Recognition of a BrnT family toxin by an antibody Fv

A histidine on one strand of the target, a BrnT family toxin from Actinomycetes, lay between the heavy and light chains of an antibody Fv. Structures, and every gain, loss or preservation of binding, were computed rather than measured.

Target sequence: MRVTDAALKRGYTLEQIEHAVIHHIDEFHDQDDHSLAILVGPTQSGDLLEVGVVFAPDGITIETVVHVMPARPTFLRRLKKR

Starting Fv: VH: QVQLQQSGAELVKPGASVKLSCKASGYTSIILIIYWVKQRPGQGLEWIGEIKLATGGTNFNEKFKSKATLTVDKSSSTAYMQLSSLTSEDSAVYYCTRLFKFNYWGQGTLVTVSA VL: DIQMTQSPASLSVSVGETVTITCRASENLDNELAWYQQKQGKSPQLLVYAASNLKDGVPSRFSGSGSGTQYSLKINSLQSEDFGSYYCQHKDIFSVTFGGGTKLEIK

The predicted pose of the binder on its target:
Amino acid sequence: MRVTDAALKRGYTLEQIEHAVIHHIDEFHDQDDHSLAILVGPTQSGDLLEVGVVFAPDGITIETVVHVMPARPTFLRRLKKR
Amino acid sequence: QVQLQQSGAELVKPGASVKLSCKASGYTSIILIIYWVKQRPGQGLEWIGEIKLATGGTNFNEKFKSKATLTVDKSSSTAYMQLSSLTSEDSAVYYCTRLFKFNYWGQGTLVTVSA
Amino acid sequence: DIQMTQSPASLSVSVGETVTITCRASENLDNELAWYQQKQGKSPQLLVYAASNLKDGVPSRFSGSGSGTQYSLKINSLQSEDFGSYYCQHKDIFSVTFGGGTKLEIK
């Protein structure tokens, strides 16, 4: 699993990103780039991240992490409703 | 390339249990959620629940929480679904699937509950 | 839970006709909606993901459209291999919902 410089710009560690990917609780498609998926999952401390990934040609193996940011407020509100 | 291989057809008596399997093959070192879907003869598709292969974490349709148990064997990349206390209403084809954009479906397992 | 209503429940049409199937949701799906085709005796197959993205290998006579709470699958110039059942599907963090299905029969 490769992680781009753009994905690291907010200072998340590889360990935080990896934990969020392994323990993701939601996934959805990027509407503009069908090879890009968004995984939402926690760091070890419980902070929710949105992790943008590119799958390998098998469509299941994560090849590259291209984006990492805190989970958007709209997602956090949906989670609290449940 | 990637395949979900399901176990063979089952003929079982009411009140019994059955354990169905779904093996992910191809590229197996992955973070994958396996979804289970029920289809009665001539009926639509109904979600039962899901399991994460990497963690064993599960989520269920409330209707099936007491009927289905989902487990995983990470070393073989195999998900299992056990159906308990079988009745004629459980007679169906059961699919395992990845519902995301590189969508894969198992071939289905027919379960027939007959006295 | 999100309710999804798919219509029509069945449709009998001739080869060469154009068909539109609709899926209506009780709340905004944010375009995270898929369409499946299921031929008799076979597993469902993905046609469209994210409302309008055609899966690789699906004929261009299929198209998905819509947003918010209303989505459509259109089949232009129907072919004999297109008969079967069609389902819409949405997934959120807590649940997966399928539409009730549309059985497409060729006259």
């Amino acid at each position: 699993m490769r992680v781009t410089d753009a994905a690291l710009k907010r200072g998340y560690t590889l360990e935080q990103i990896e934990h969020a990917v392994i323990h993701h609780i939601d996934e959805f498609h990027d509407q503009d780039d069908h090879s890009l998926a968004i995984l939402v999952g926690p760091t070890q401390s419980g902070d929710l991240l949105e992790v943008g990934v590119v799958f390998a040609p098998d469509g299941i193996t994560i090849e590259t992490v291209v984006h990492v940011m805190p989970a958007r407020p709209t997602f956090l509100r949906r989670l609290k409703k449940r | 390339q990637v395949q979900l291989q399901q176990s063979g057809a089952e003929l079982v008596k009411p009140g019994a249990s059955v354990k169905l399997s779904c093996k992910a093959s191809g590229y197996t070192s992955i973070i994958l959620i396996i979804y289970w879907v029920k289809q009665r003869p001539g009926q639509g598709l109904e979600w039962i629940g899901e399991i994460k292969l990497a963690t064993g974490g599960t989520n269920f349709n409330e209707k099936f929480k007491s009927k289905a148990t989902l487990t995983v064997d990470k070393s073989s990349s195999t998900a299992y679904m056990q159906l308990s206390s079988l009745t004629s209403e459980d007679s169906a084809v059961y699919y395992c699937t990845r519902l995301f954009k590189f969508n894969y479906w198992g071939q289905g397992t027919l379960v027939t509950v007959s006295a | 839970d999100i309710q999804m209503t798919q219509s029509p429940a069945s449709l009998s049409v001739s080869v060469g006709e154009t068909v539109t199937i609709t899926c209506r949701a009780s709340e905004n799906l944010d375009n995270e909606l898929a369409w499946y085709q299921q031929k008799q005796g076979k597993s469902p197959q993905l046609l469209v993901y994210a409302a309008s993205n055609l899966k690789d290998g699906v004929p261009s006579r299929f198209s998905g459209s819509g947003s918010g709470t209303q989505y459509s699958l259109k089949i232009n110039s129907l072919q004999s291999e297109d008969f079967g059942s069609y389902y819409c599907q949405h997934k959120d963090i807590f649940s997966v919902t399928f539409g009730g299905g549309t059985k497409l029969e060729i006259k």

Numbering is sequential along each chain, and heavy and light always denote the antibody. The histidine, target His29, shared its strand with Ile25, Asp26, Glu27 and Phe28. A script made replacements in the best design so far, called the working design.

The first design combined heavy p.Ile30Ala, heavy p.Phe102Tyr and light p.Ile93Leu. Ile30 had no steady contact, Phe102 rested on target Gly59, and Ile93 on target Ile25, Asp26, Phe75 and Leu79. Introducing these replacements left predicted affinity about unchanged, and none was kept. Tyr102 still met Gly59 and Leu93 lost only Ile25, so similar side chains seemed tolerable.

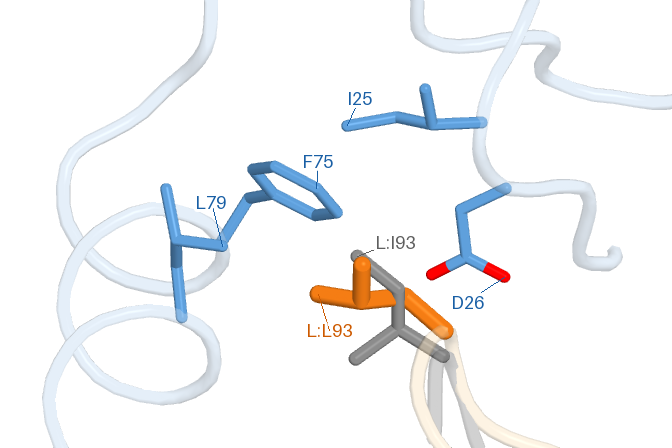
Light p.Ile93Leu beside target Ile25, Asp26, Phe75 and Leu79, with the old side chain gray, the new one orange and target residues blue. Dashes in these pictures mark polar contacts in a single prediction; the text goes by what most predictions agree on, which may be fewer bonds.

Next came heavy p.Ile33Val, heavy p.Phe100Glu and light p.Phe94Leu. Ile33 touched target His24, and Phe94 target Leu79 and Arg82, while Phe100, in CDR-H3, lay across target Glu27, Phe28, His29, Ala37 and Phe55. Given these replacements, the variant was expected to fall far short of the working design. No reliable pose emerged. Putting a carboxylate in a partly nonpolar site beside Glu27 was a plausible cause.

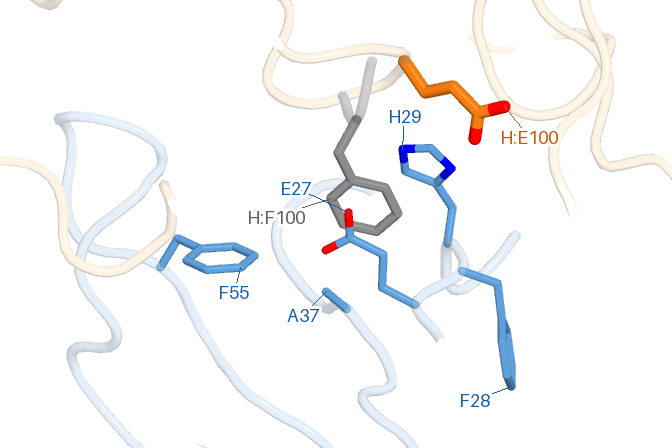
Heavy p.Phe100Glu, overlaid on the earlier pose, with target Glu27, Phe28, His29, Ala37 and Phe55.

Heavy p.Lys52Asn and p.Phe102Ser were tried with light p.Asn31Gly and p.Ile93Val. Lys52 grazed target His24 and Ile25, Asn31 had no steady partner, and Phe102 and Ile93 sat as before. Swapping these in gave a stronger predicted binder, which became the working design. Asn52 hydrogen-bonded to the backbone of target Ile22, and heavy Thr55 now rested on that residue. Ser102 and Val93 preserved their predecessors' contacts. The short amide may have suited this loop better than lysine, though its effect was not isolated.

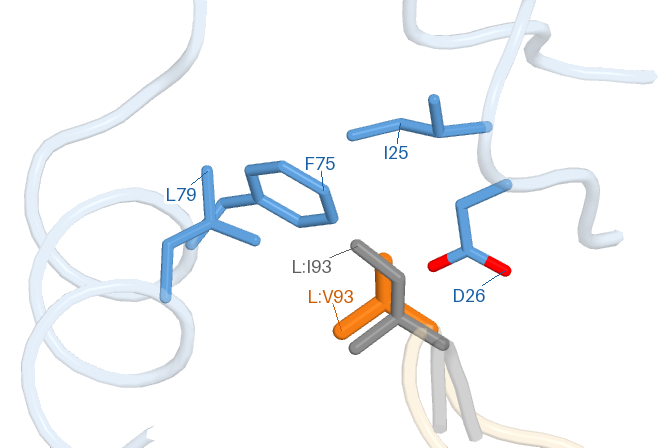
Light p.Ile93Val with target Ile25, Asp26, Phe75 and Leu79.

Heavy p.Phe100Thr and p.Ser102Tyr altered the ring over target His29 and the serine on target Gly59. Introducing them sharply decreased predicted affinity. The complex could not be placed with confidence. Since Tyr102 had been tolerated earlier, the likelier cause was threonine, too small to cover the same surface as phenylalanine.

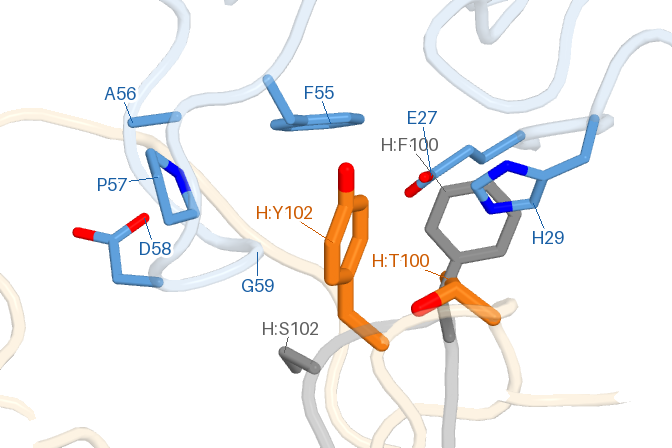
Heavy p.Phe100Thr and p.Ser102Tyr near target Glu27, His29, Phe55 and Gly59.

Heavy p.Phe100Lys replaced the same ring, while light p.Val93Ser replaced the side chain against target Ile25, Asp26, Phe75 and Leu79. Given both, the variant was expected to bind far more weakly than the working design. Its pose was uncertain. Each chain had traded a hydrophobic contact residue for a polar one, and either loss could have mattered.

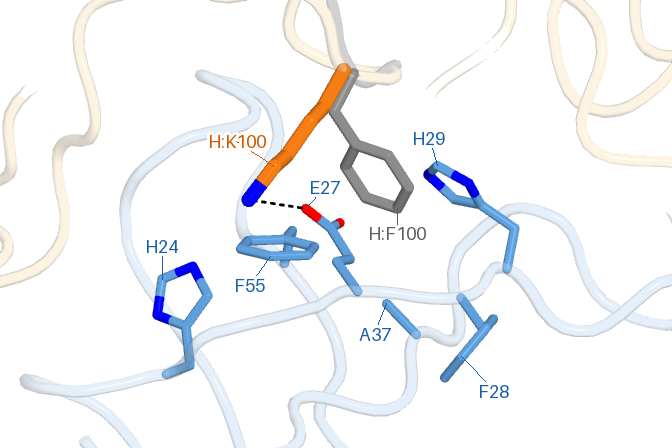
Heavy p.Phe100Lys with target Glu27, Phe28, His29 and Phe55.

Another design joined heavy p.Tyr27Phe, p.Ser29Arg and p.Arg98Leu with light p.Ser52Lys. Tyr27 lacked steady contact, Ser29 touched target Ile60 and Thr61, Arg98 formed a salt bridge with target Glu27, and Ser52 brushed target His34. Swapping these in produced a much weaker predicted binder. No dependable arrangement was found. Leucine could not neutralize Glu27, and the bulky Arg29 may also have crowded the target loop.

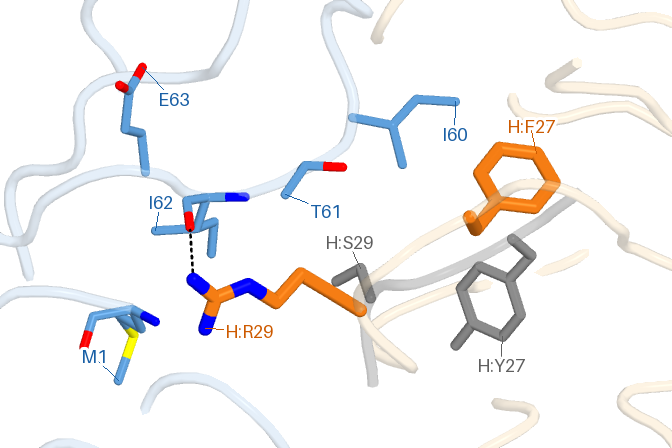
Heavy p.Ser29Arg and p.Tyr27Phe near target Ile60, Thr61 and Ile62.

Heavy p.Thr28Leu came with light p.Asp30Tyr and p.Tyr49Asn. Thr28 hydrogen-bonded to target Thr61 and Asp30 to target Gln31, while the framework residue Tyr49 lay against target His29. Introducing the set greatly lowered predicted affinity. The model settled on no trustworthy pose, perhaps because hydrogen-bonding partners and an aromatic neighbor of the histidine were changed together.

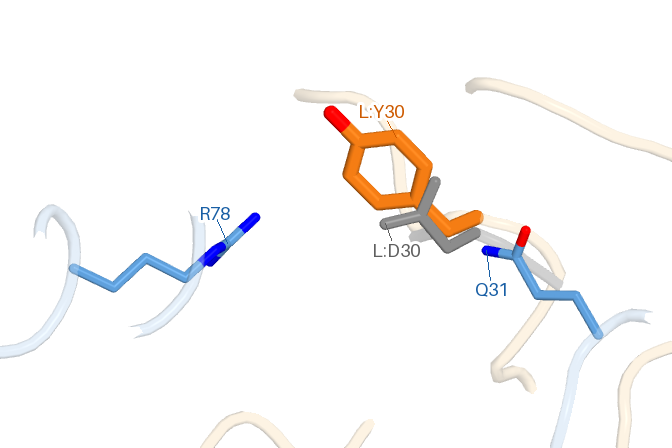
Light p.Asp30Tyr, overlaid on the earlier pose, with target Gln31 and Arg78.

Heavy p.Ile33Val, p.Ser102Ala and p.Tyr104Trp were combined with light p.Asp92Val. Ile33 met target His24, Ser102 met target Gly59, and Asp92 lightly touched target Asp26 and Arg78. Tyr104 lay against target Asp58 and Ile60, hydrogen-bonding to the Asp58 backbone. Given these changes, the variant was expected to trail the working design by a wide margin. Ala102 stayed on Gly59 and heavy Lys101 gained a bond to the target His34 backbone, but Val33 scarcely reached His24 and Trp104 kept only its hydrogen bond. Val92 pressed on Arg78 without offering a countercharge. Looser packing and the missing acid may both have contributed.

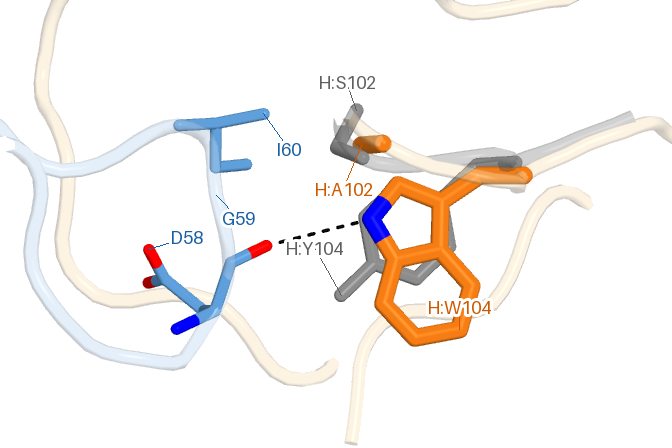
Heavy p.Ser102Ala and p.Tyr104Trp with target Asp58, Gly59 and Ile60.

Heavy p.Thr55Val was paired with light p.Glu32Arg. Thr55 touched target Ile22 and His23. Glu32 lay against target Phe28 and His29, hydrogen-bonding to the histidine's side chain and backbone. Swapping in the pair yielded a stronger predicted binder, and both were carried forward. Val55 kept only His23. Arg32 gave up His29 but retained Phe28 and formed a salt bridge with target Asp26, while light Asn28 gained a backbone hydrogen bond to target Arg78. Pairing with the acidic strand probably outweighed the closeness of Arg32 to the like-charged Arg78.

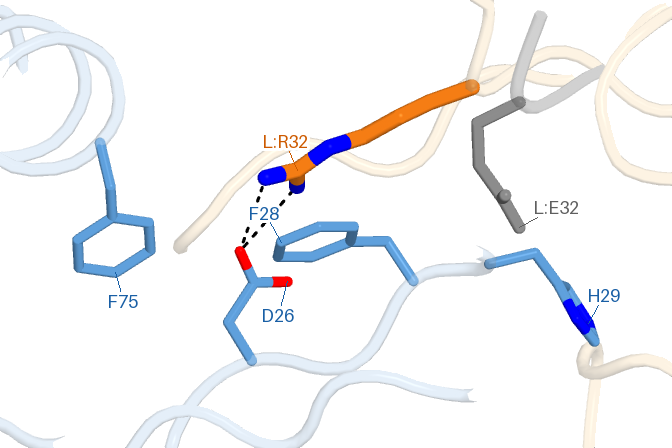
Light p.Glu32Arg with target Asp26, Phe28, His29 and Phe75.

Heavy p.Phe100Ile then accompanied light p.Tyr49Ser, p.Lys91Glu and p.Phe94Tyr. Phe100 and Tyr49 both touched target His29, Lys91 formed a salt bridge with target Asp26, and Phe94 lay on target Ile25 and Leu79. Introducing these replacements reduced predicted affinity severely. No credible pose remained. The histidine had lost its aromatic neighbors and Asp26 was offered a like charge, so isoleucine could not be judged separately.

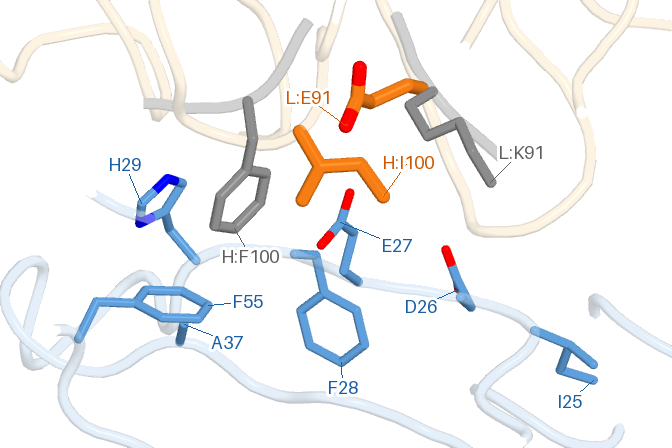
Heavy p.Phe100Ile and light p.Lys91Glu, overlaid on the earlier pose, with target Asp26, Glu27, His29 and Phe55.

Heavy p.Thr28Asn and p.Asn103Gly were tested with light p.Asn53Ser. Thr28 by now only skimmed target Thr61, Asn103 had no steady contact, and Asn53 leaned on and hydrogen-bonded to target His34. Given these replacements, the variant was expected to surpass the working design, and it took that place. Ser53 held His34 in the same way, Asn28 grazed target Asp58 and Thr61, and Gly103 found no steady partner. The contacts did not explain the gain.

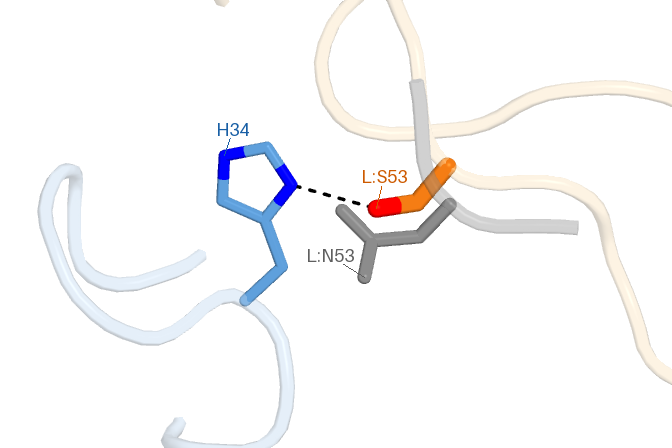
Light p.Asn53Ser with target His34.

Heavy p.Tyr27Trp and p.Ile33His both fell in CDR-H1, where Tyr27 now touched target Asp58 and Ile60, and Ile33 target His24. Swapping them in strengthened predicted binding, and both were retained. His33 still lay against His24 and added hydrogen bonds to its side chain and backbone. Trp27 touched only Ile60, and heavy Leu32 reached target Phe55. An imidazole, able both to pack and to hydrogen-bond, plausibly suited His24 better than an aliphatic group.

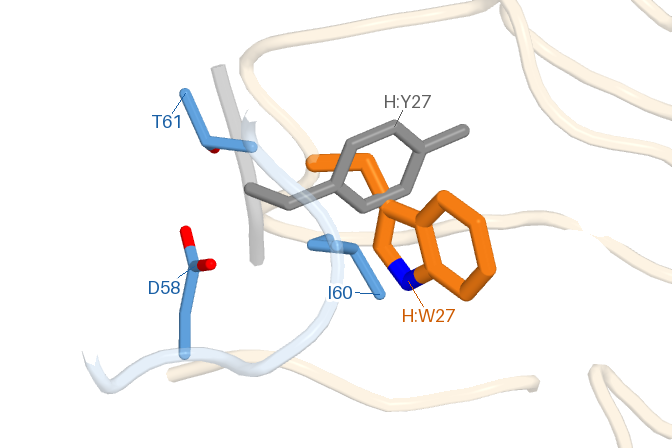
Heavy p.Tyr27Trp with target Asp58, Ile60 and Thr61.

Heavy p.Trp27Tyr, p.Ser29Leu and p.Val55Thr followed. Trp27 rested on target Ile60, Ser29 brushed it, and Val55 met target His23. Introducing them left predicted affinity much the same, and the working design stood. Tyr27 and Leu29 made no steady contact, but heavy Ile30 reached Ile60 and Thr55 regained target Ile22. The tolerated reversions suggested, without proving, that heavy His33 and light Arg32 had driven the gains made alongside Trp27 and Val55.

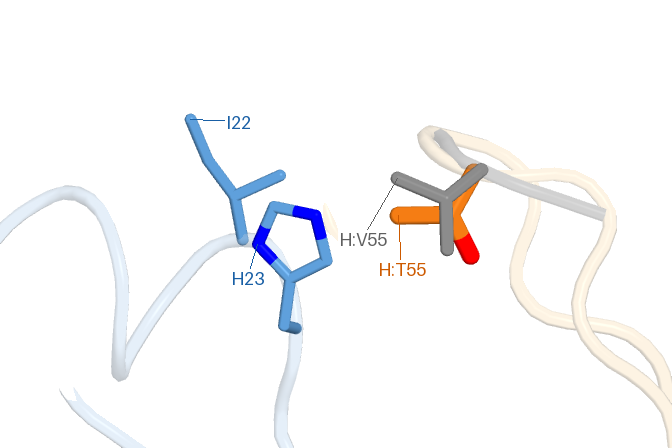
Heavy p.Val55Thr with target Ile22 and His23.

Heavy p.Phe100Lys returned, this time with light p.Ser53Asn. Phe100 now covered target Glu27 and His29, and Ser53 bonded to target His34. Given this pair, the variant was expected to fall short of the working design. Lys100 touched Glu27 and hydrogen-bonded to its backbone, but formed no salt bridge and left His29. Light Glu27 also lost a salt bridge with target Arg82. Asn53 kept the His34 contacts, pointing to the missing ring, although this reversion also undid part of an earlier favorable set.

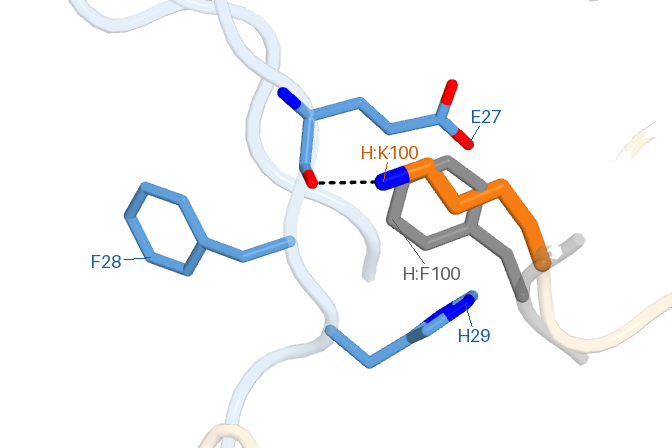
Heavy p.Phe100Lys with target Glu27, Phe28 and His29.

Heavy p.Val55Tyr and p.Arg98Lys changed the residue on target His23 and the salt-bridge partner of target Glu27. Swapping them in left a far weaker predicted binder. Both contacts survived, but heavy Leu32 lost target Phe55, heavy Lys101 its backbone bond to target His29, and light Tyr49 its contact with target His34. The shorter lysine or the bulkier tyrosine may have shifted the fit.

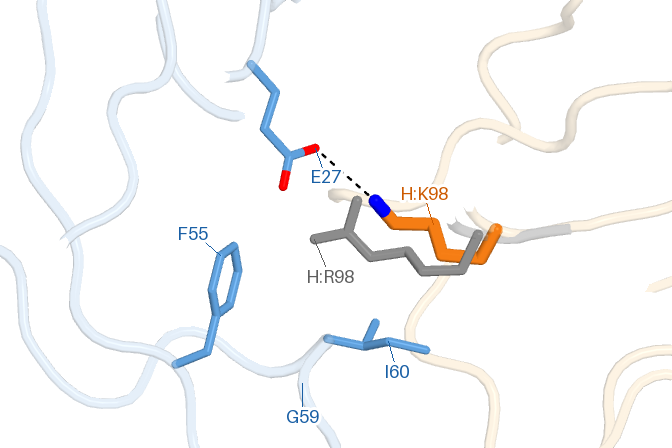
Heavy p.Arg98Lys with target Glu27, Phe55, Gly59 and Ile60.

The best design overall was therefore the one that introduced heavy Trp27 and His33. It also carried heavy Asn28, Asn52, Val55, Ser102 and Gly103 and light Gly31, Arg32, Ser53 and Val93. It was predicted to bind far better than the starting Fv, with a confidently modelled interface.

Final Fv: VH: QVQLQQSGAELVKPGASVKLSCKASGWNSIILHIYWVKQRPGQGLEWIGEINLAVGGTNFNEKFKSKATLTVDKSSSTAYMQLSSLTSEDSAVYYCTRLFKSGYWGQGTLVTVSA VL: DIQMTQSPASLSVSVGETVTITCRASENLDGRLAWYQQKQGKSPQLLVYAASSLKDGVPSRFSGSGSGTQYSLKINSLQSEDFGSYYCQHKDVFSVTFGGGTKLEIK

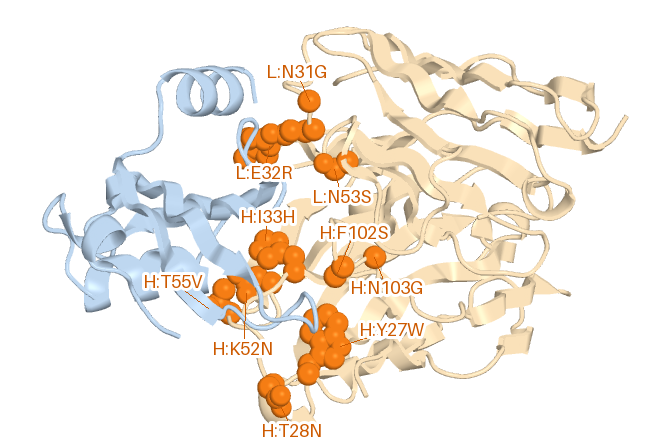
The final complex, with the target pale blue, the binder pale orange and side chains differing from the start as orange spheres.

The predictions favored meeting the target's acidic strand with positive charge, heavy Arg98 at Glu27 and light Arg32 and Lys91 at Asp26, and its basic Arg78 and Arg82 with the acids of light Glu27, Asp30 and Asp92. They favored aromatic cover for target His29 from heavy Phe100 and light Tyr49, and hydrogen bonds from heavy His33, heavy Asn52 and light Ser53 to target His24, the Ile22 backbone and His34, respectively. Hydrophobic light Val93 and Phe94 suited the patch of target Ile25, Phe75 and Leu79, while heavy Tyr104 held the Asp58 backbone and Ile60. Heavy position 102 accepted small or aromatic side chains. The changes to avoid were nonaromatic residues at heavy 100, replacement of heavy Arg98, shortening of heavy 33 to valine and acids facing the acidic strand, though each was tested only alongside other replacements.